Reading the interface of a minibinder against a Nocardioides DUF4254 protein

The binder covers two helical stretches and the loop between them on a DUF4254 domain-containing protein from Nocardioides. This surface mixes hydrophobic side chains with charged and polar ones.

Target sequence: MRTPHPALHALHVALDALPPPHSRQGPALGNWRWTVRQRLAGVRSLLLNETDTYGPAWRAPEGSGLLDARNTLLERVRVYDTLMLQTPEPDVVRRDLMRLLIDVDNHTARVRDALAASPPA

Starting binder: SGTLTFRELLEKLRDVVRNGEDVDAFDFGAFPPTTDTERRNYRILVTAAKFMKDRPQLLLSLINILLAQ

In silico complex, binder last:
Amino acid sequence: MRTPHPALHALHVALDALPPPHSRQGPALGNWRWTVRQRLAGVRSLLLNETDTYGPAWRAPEGSGLLDARNTLLERVRVYDTLMLQTPEPDVVRRDLMRLLIDVDNHTARVRDALAASPPA
Amino acid sequence: SGTLTFRELLEKLRDVVRNGEDVDAFDFGAFPPTTDTERRNYRILVTAAKFMKDRPQLLLSLINILLAQ
């Protein structure tokens, strides 16, 4: 079992810190929203850096499905970036973002497997 | 007849979601965005409709956020 990327771990920790319902009238919920949004930006950077880090290898035909998956994940991140500071449903967003974490982690594993299978330049 | 506005797109999609109607059948192409801000928000909305259609409360929250702008 591999260690998850630090950006994914940081988002997971932030999502676990959602205040309980009775504690949401003060600043704690707003602080949580801001923290999660900042951690989500780290996940966005992780995905964006894939093409910069692996550039020519990702342009080969066998990499096109992984690039499409990355772009779909980036679009999902942008939806939550839009929602995070204002949505009245933090429990639903937390659950959705936990699923997003799993999907990003699975994607990064597929990227690593594809790179390990490629010949060295 | 004239082109419908992005606000009208949001209002019509909101009604579809509130009524439990089929989001996949919604014709986004009838509401072409005309500014860079509208194109960005349109893409966010189309993406959300694809993966949040089974969570109507969250999709409604997004629509309402975009309408408040």

Nothing here is measured in a lab: the structures and the effect of each change are all computed.

The binder has 69 residues, so every position below numbered 72 or higher belongs to the target. At the outset, the binder's second helix sets I44, T47 and A48 against the target's V79, and F51 against R76. In the loop that follows, M52 meets V79, Y80 and L83, while R55 forms a salt bridge with D96. The third helix gathers L58, L62 and I65 around L83. Each candidate is made from, and compared with, the best design so far, called the incumbent.

1. How do M52F, R55A and S61M together affect predicted binding? Very negatively. The candidate has no reliable placement on the target, so its contacts cannot be read. Alanine cannot keep the binder's salt bridge to D96, which is a plausible cost, but the three substitutions cannot be separated here.

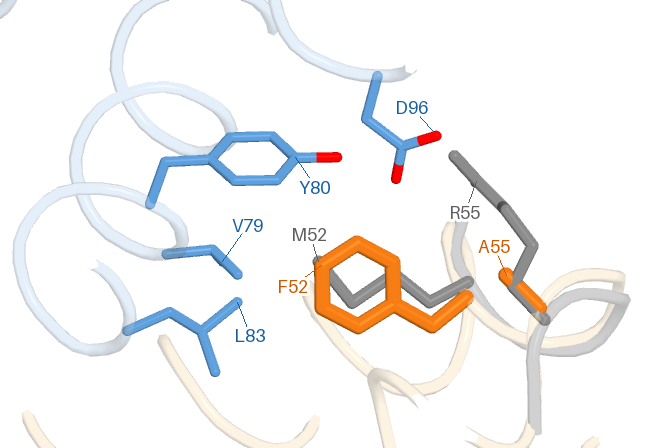
M52F and R55A are overlaid on the incumbent's pose, with old side chains gray, new ones orange, and target residues V79, Y80, L83 and D96 blue. Dashes in these pictures mark polar contacts in a single prediction; the text counts only contacts that most of the models share.

2. True or false: combining I44M, A48V and L58F strengthens predicted binding? False; it gets much weaker. The binder's M44 adds contacts with R78 and T82, and F58 reaches V92 and V93, but L62 comes off T82 and L83, and T47 leaves E75. The new side chains may make their contacts at the expense of their neighbours' fit.

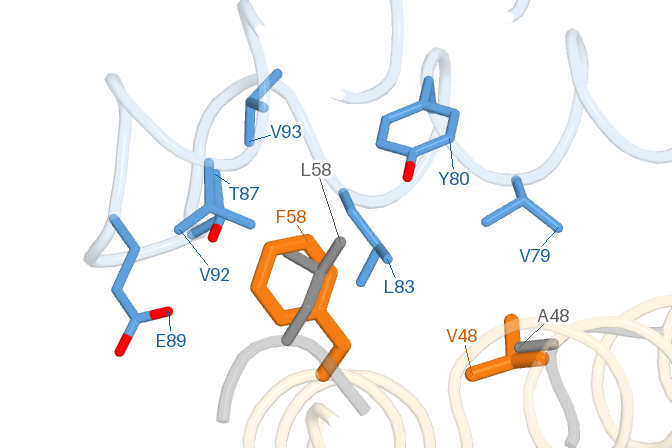
L58F and A48V are shown with target residues V79, L83, E89, V92 and V93.

3. Is the candidate with F51H, M52N and S61E predicted to bind worse than the incumbent? Yes, far worse, and no dependable bound arrangement emerges. The binder's F51 and M52 normally cover R76, V79, Y80 and L83, and more polar replacements probably suit that patch poorly. The new glutamate may also be unwelcome near the target's E89.

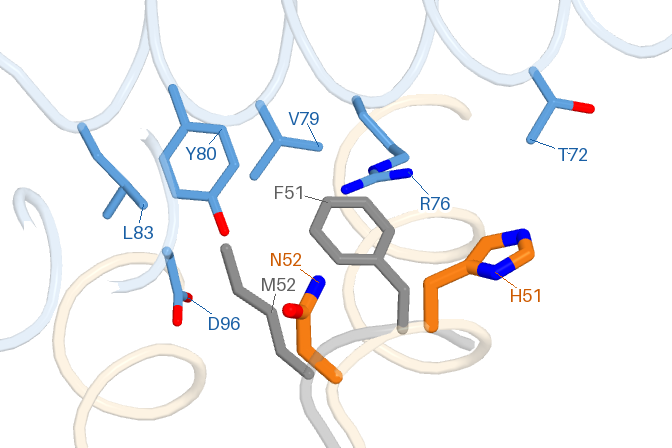
M52N and F51H are overlaid on the incumbent's pose beside target residues R76, V79, Y80 and L83.

4. Would you keep or drop the candidate with I44N, A48S and L58F? Drop it; predicted binding suffers badly, and where the binder sits becomes uncertain. Two hydrophobic side chains facing the target's V79 turn polar, and valine's side chain offers them no hydrogen bond. That could explain the loss, though L58F may contribute.

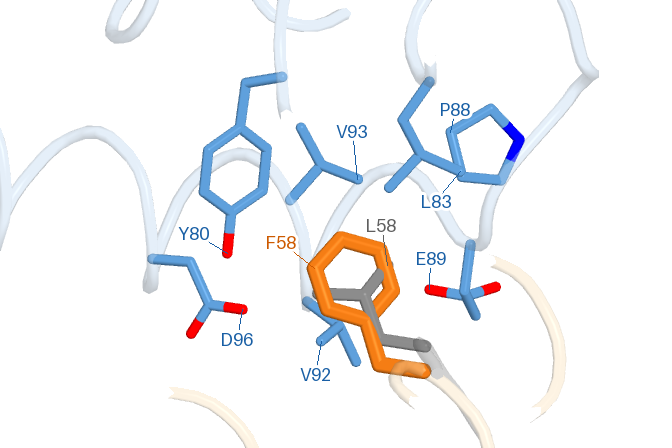
L58F is shown with target residues L83, E89, V92 and V93.

5. Does the L58A candidate still hold onto the target as well as before? No, it is predicted to hold less well. In the binder's third helix, alanine keeps the backbone hydrogen bond to E89 but loses leucine's contact with L83. A lone methyl group probably leaves space unfilled, even though S61 now meets the target's P88.

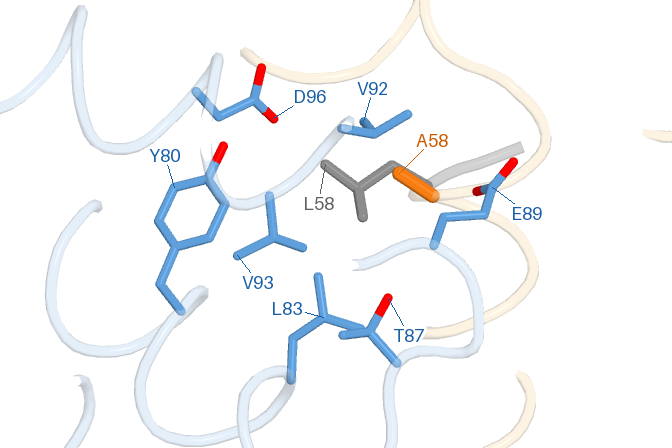
L58A is shown with target residues L83, T87, E89 and V93.

6. Does the candidate with I44V, S61N and L62H bind less well than the incumbent? Yes, less well in the prediction. The binder's N61 gains a hydrogen bond to E89 and H62 lies against V79, T82 and L83, but T47 loses V79. Putting polar histidine on a largely hydrophobic patch may cost more than the new bond returns.

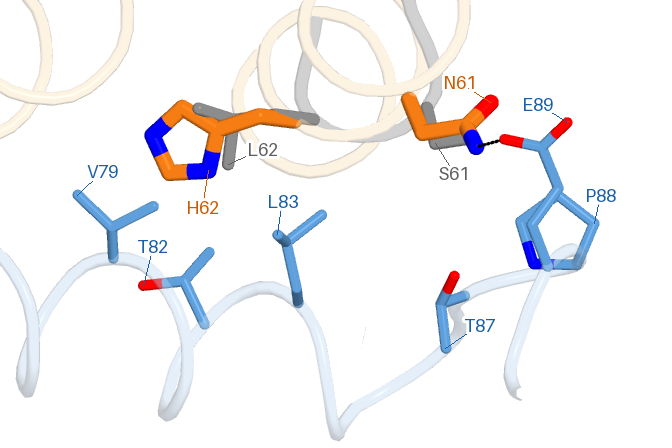
L62H and S61N are shown with target residues V79, T82, L83, P88 and E89.

7. How is modelled binding affected by R55H, S61N and L62W? It isn't, really, so the incumbent stays. The binder's H55 trades the D96 salt bridge for contact with V92 and a hydrogen bond to R95, while W62 spans V79, T82 and L83. Meanwhile T47 loses V79 and M52 loses Y80, so gains and losses may cancel.

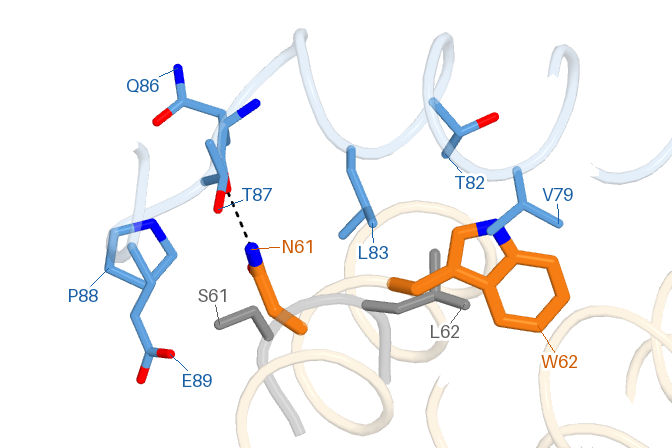
L62W and S61N are shown with target residues V79, T82, L83 and P88.

8. True or false: M52F alone strengthens predicted binding? False; it is essentially unchanged, and methionine stays for now. From the binder's loop, phenylalanine covers the same V79, Y80 and L83, suggesting that either hydrophobic side chain serves. The binder's L58 slips off L83 with no evident penalty.

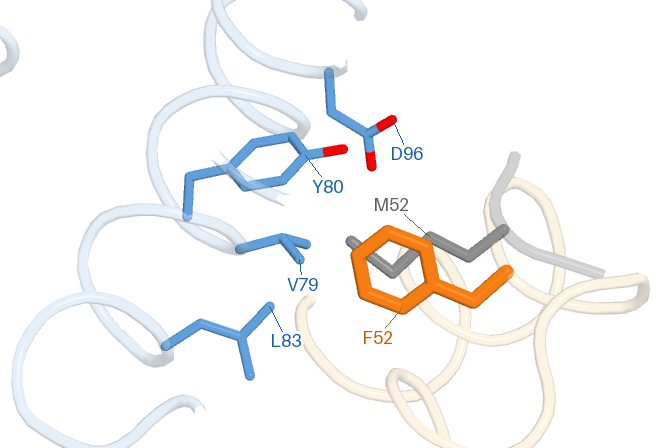
M52F is shown with target residues V79, Y80 and L83.

9. Is the R55F candidate expected to bind worse than the incumbent? Yes, much worse. This binder loop position gives up its salt bridge to D96 and simply rests against V92. Histidine also loses that bridge in candidate 7, but it can hydrogen bond, so the trouble may be a wholly nonpolar ring beside the target's charged R95 and D96.

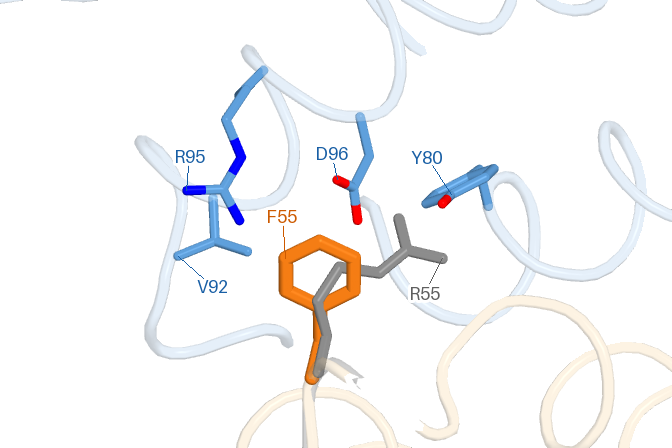
R55F is shown with target residues V92, R95 and D96.

10. Would you keep the M52Y candidate or drop it? Drop it; computed binding suffers. Tyrosine still meets the target's V79, Y80 and L83, but the binder's I44 loses V79. Since phenylalanine is tolerated here, the extra hydroxyl is the likely burden, perhaps because it is awkward to bury.

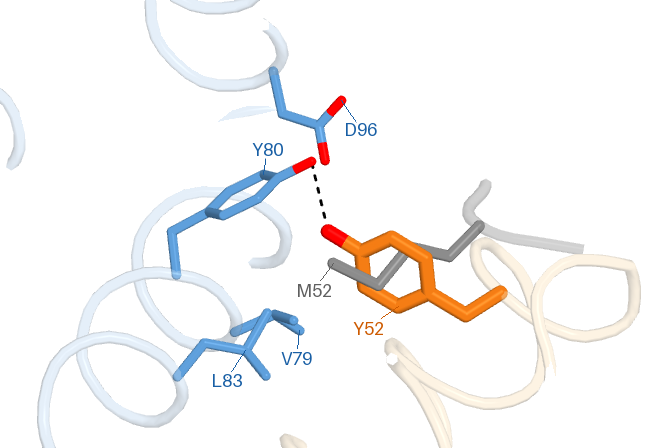
M52Y is shown with target residues V79, Y80 and L83.

11. Does the T47N candidate grip the target as well as before? No, its predicted grip is weaker. Threonine in the binder's second helix touches both E75 and V79, whereas asparagine keeps only E75. Threonine's methyl group probably suits the valine better than an amide does.

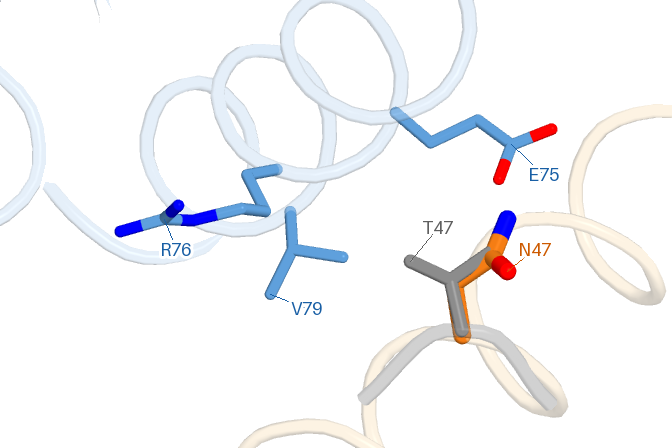
T47N is shown with target residues E75, R76 and V79.

12. Does the F51Y candidate bind less well than the incumbent? No, it is predicted to bind better, and it becomes the incumbent. Tyrosine lies against the target's R76 just as phenylalanine does, while the binder's R40 now meets R78 and S61 meets P88. A hydroxyl may suit the polar surroundings of R76, but the contacts do not clearly explain the gain.

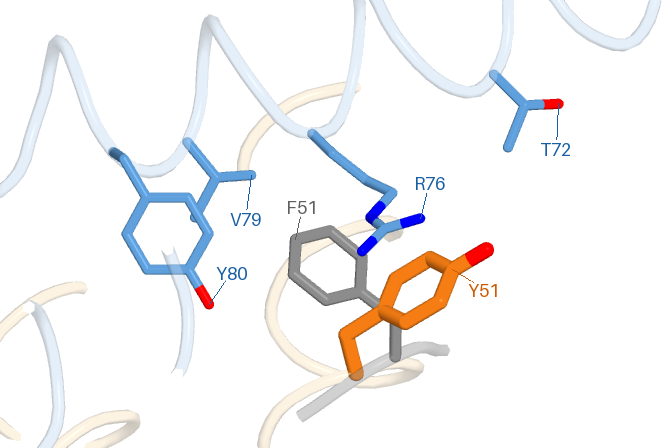
F51Y is shown with target residues T72, R76, V79 and Y80.

13. What do M52F, Q57K and L58N do to predicted binding? They weaken it greatly. The binder's F52 keeps methionine's partners, K57 settles against E89, and N58 hydrogen bonds to T87 and E89 while still touching L83. S61 does lose P88, but these mostly reasonable contacts leave so large a drop unexplained.

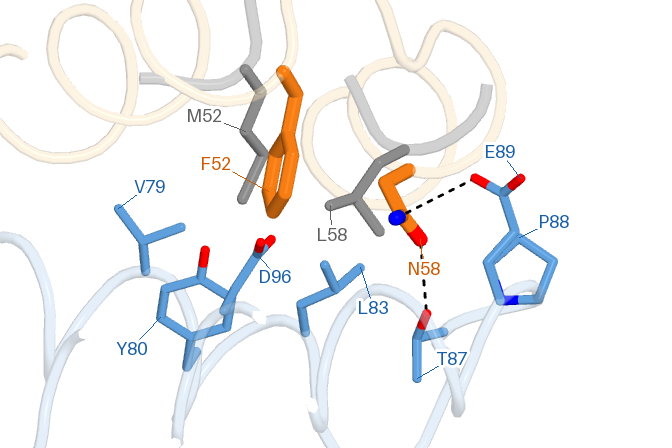
L58N and M52F are shown with target residues V79, Y80, L83, T87 and E89.

14. True or false: R40K strengthens modelled binding? False; it stays about the same, and arginine is retained. In the binder's second helix, R40 leans on the target's R78 despite their shared positive charge, whereas lysine only grazes it. Losing a little packing and a little repulsion may even out.

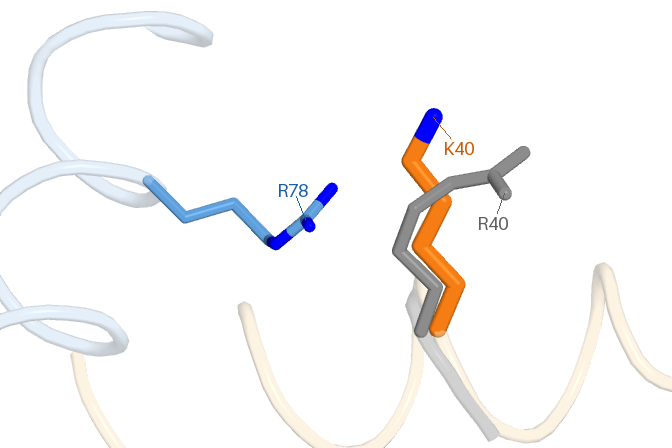
R40K is shown with target residue R78.

15. Is the candidate with M52F, Q57K and S61R worse at binding than the incumbent? No, it is predicted to be better, and all three substitutions carry forward. Where serine touches only P88, the binder's R61 also lies along L83 and Q86 and hydrogen bonds to the Q86 backbone. F52 and K57 have the same partners as in candidate 13, so the contrast points to the longer side chain at 61, the retained L58, or both.

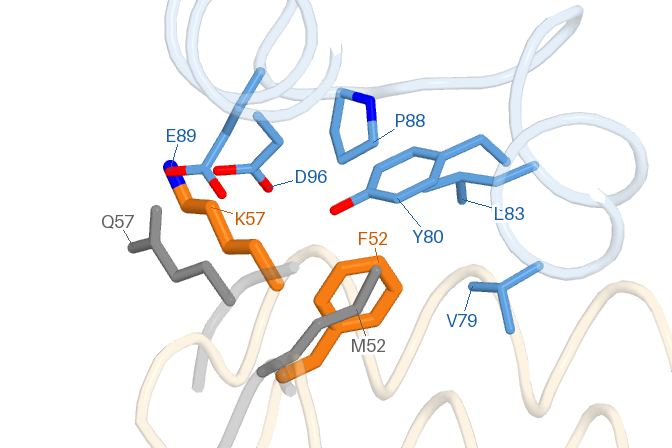
M52F and Q57K are shown with target residues V79, Y80, L83 and E89.

16. Would you keep the R55Q candidate or drop it? Either way; predicted binding hardly shifts, and the incumbent stays. Glutamine keeps the contact with the target's V92, giving up both the D96 salt bridge and a like-charge encounter with R95. The binder's K57 also gains a salt bridge to E89, which may help compensate.

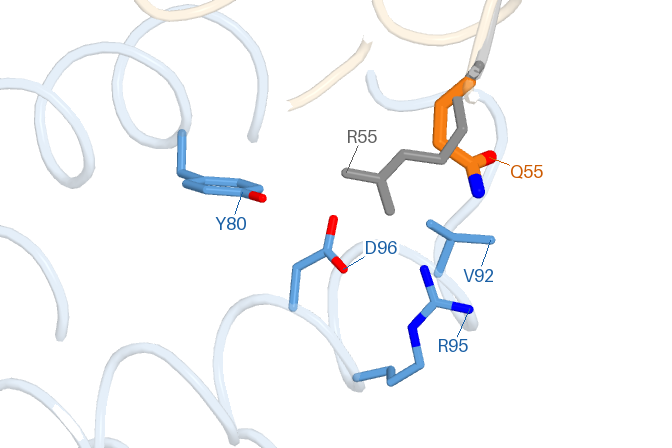
R55Q is shown with target residues V92, R95 and D96.

17. With R40A, R43Y and F52S, does the binder still hold on as well? No, it is expected to hold far less well, and it finds no convincing position on the target. The binder's R40 and R43 make little contact in the incumbent, whereas F52 covers V79, Y80 and L83. Shrinking that ring to a polar serine is the likeliest cause, though it is not tested alone.

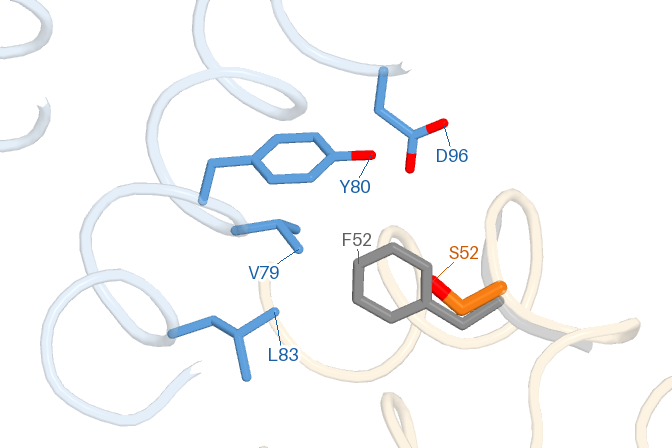
F52S is overlaid on the incumbent's pose beside target residues V79, Y80 and L83.

18. Does the candidate with R55Q, L58N and R61M bind less well than the incumbent? No, it is predicted to bind better, and it takes over. The binder's Q55 hydrogen bonds to D96, N58 exchanges P88 and V93 for contact with L83 and a hydrogen bond to T87, and M61 keeps arginine's packing against L83, Q86 and P88. R55Q alone is neutral and N58 also appears in the much weaker candidate 13, so the benefit seems to depend on the combination.

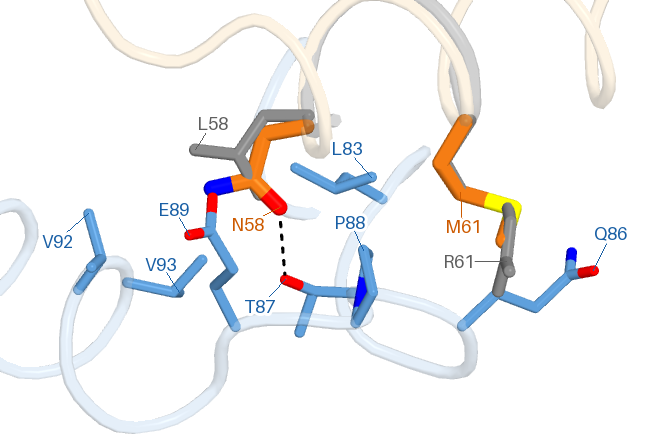
L58N and R61M are shown with target residues L83, Q86, T87 and P88.

Candidate 18 is the best design overall and is predicted to bind far better than the starting binder. Relative to that start, it carries F51Y, M52F, R55Q, Q57K, L58N and S61M.

Final binder: SGTLTFRELLEKLRDVVRNGEDVDAFDFGAFPPTTDTERRNYRILVTAAKYFKDQPKNLLMLINILLAQ

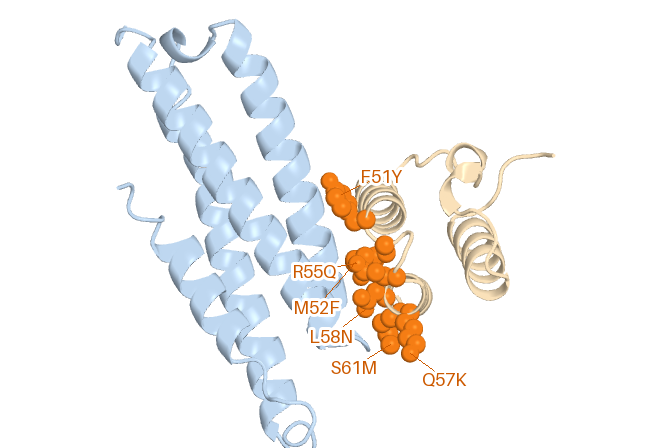
The whole final complex shows the target in pale blue and the binder in pale orange, with side chains that differ from the start as orange spheres.

The predictions favor a binder that covers the target's V79, Y80 and L83 with hydrophobic side chains. Methionine or phenylalanine serves at binder position 52, flanked by I44, T47 and A48 on one helix and L62 and I65 on the other. Tyrosine at 51, against the target's R76, is the only substitution that improves predicted binding by itself.

Around that core, they favor a side chain at binder position 55 that can hydrogen bond near R95 and D96, and a long one at 61, methionine or arginine, lying along L83, Q86 and P88. Lysine at 57 fits beside E89, although the support for both 57 and 61 comes only from combined substitutions. Position 58 takes leucine, or asparagine when Q55 and M61 accompany it.

The predictions argue against tyrosine at 52, phenylalanine at 55, asparagine at 47 and alanine at 58. With less certainty, since these occur only in combinations, they also disfavor small polar residues at 44, 48 and 52, and phenylalanine at 58.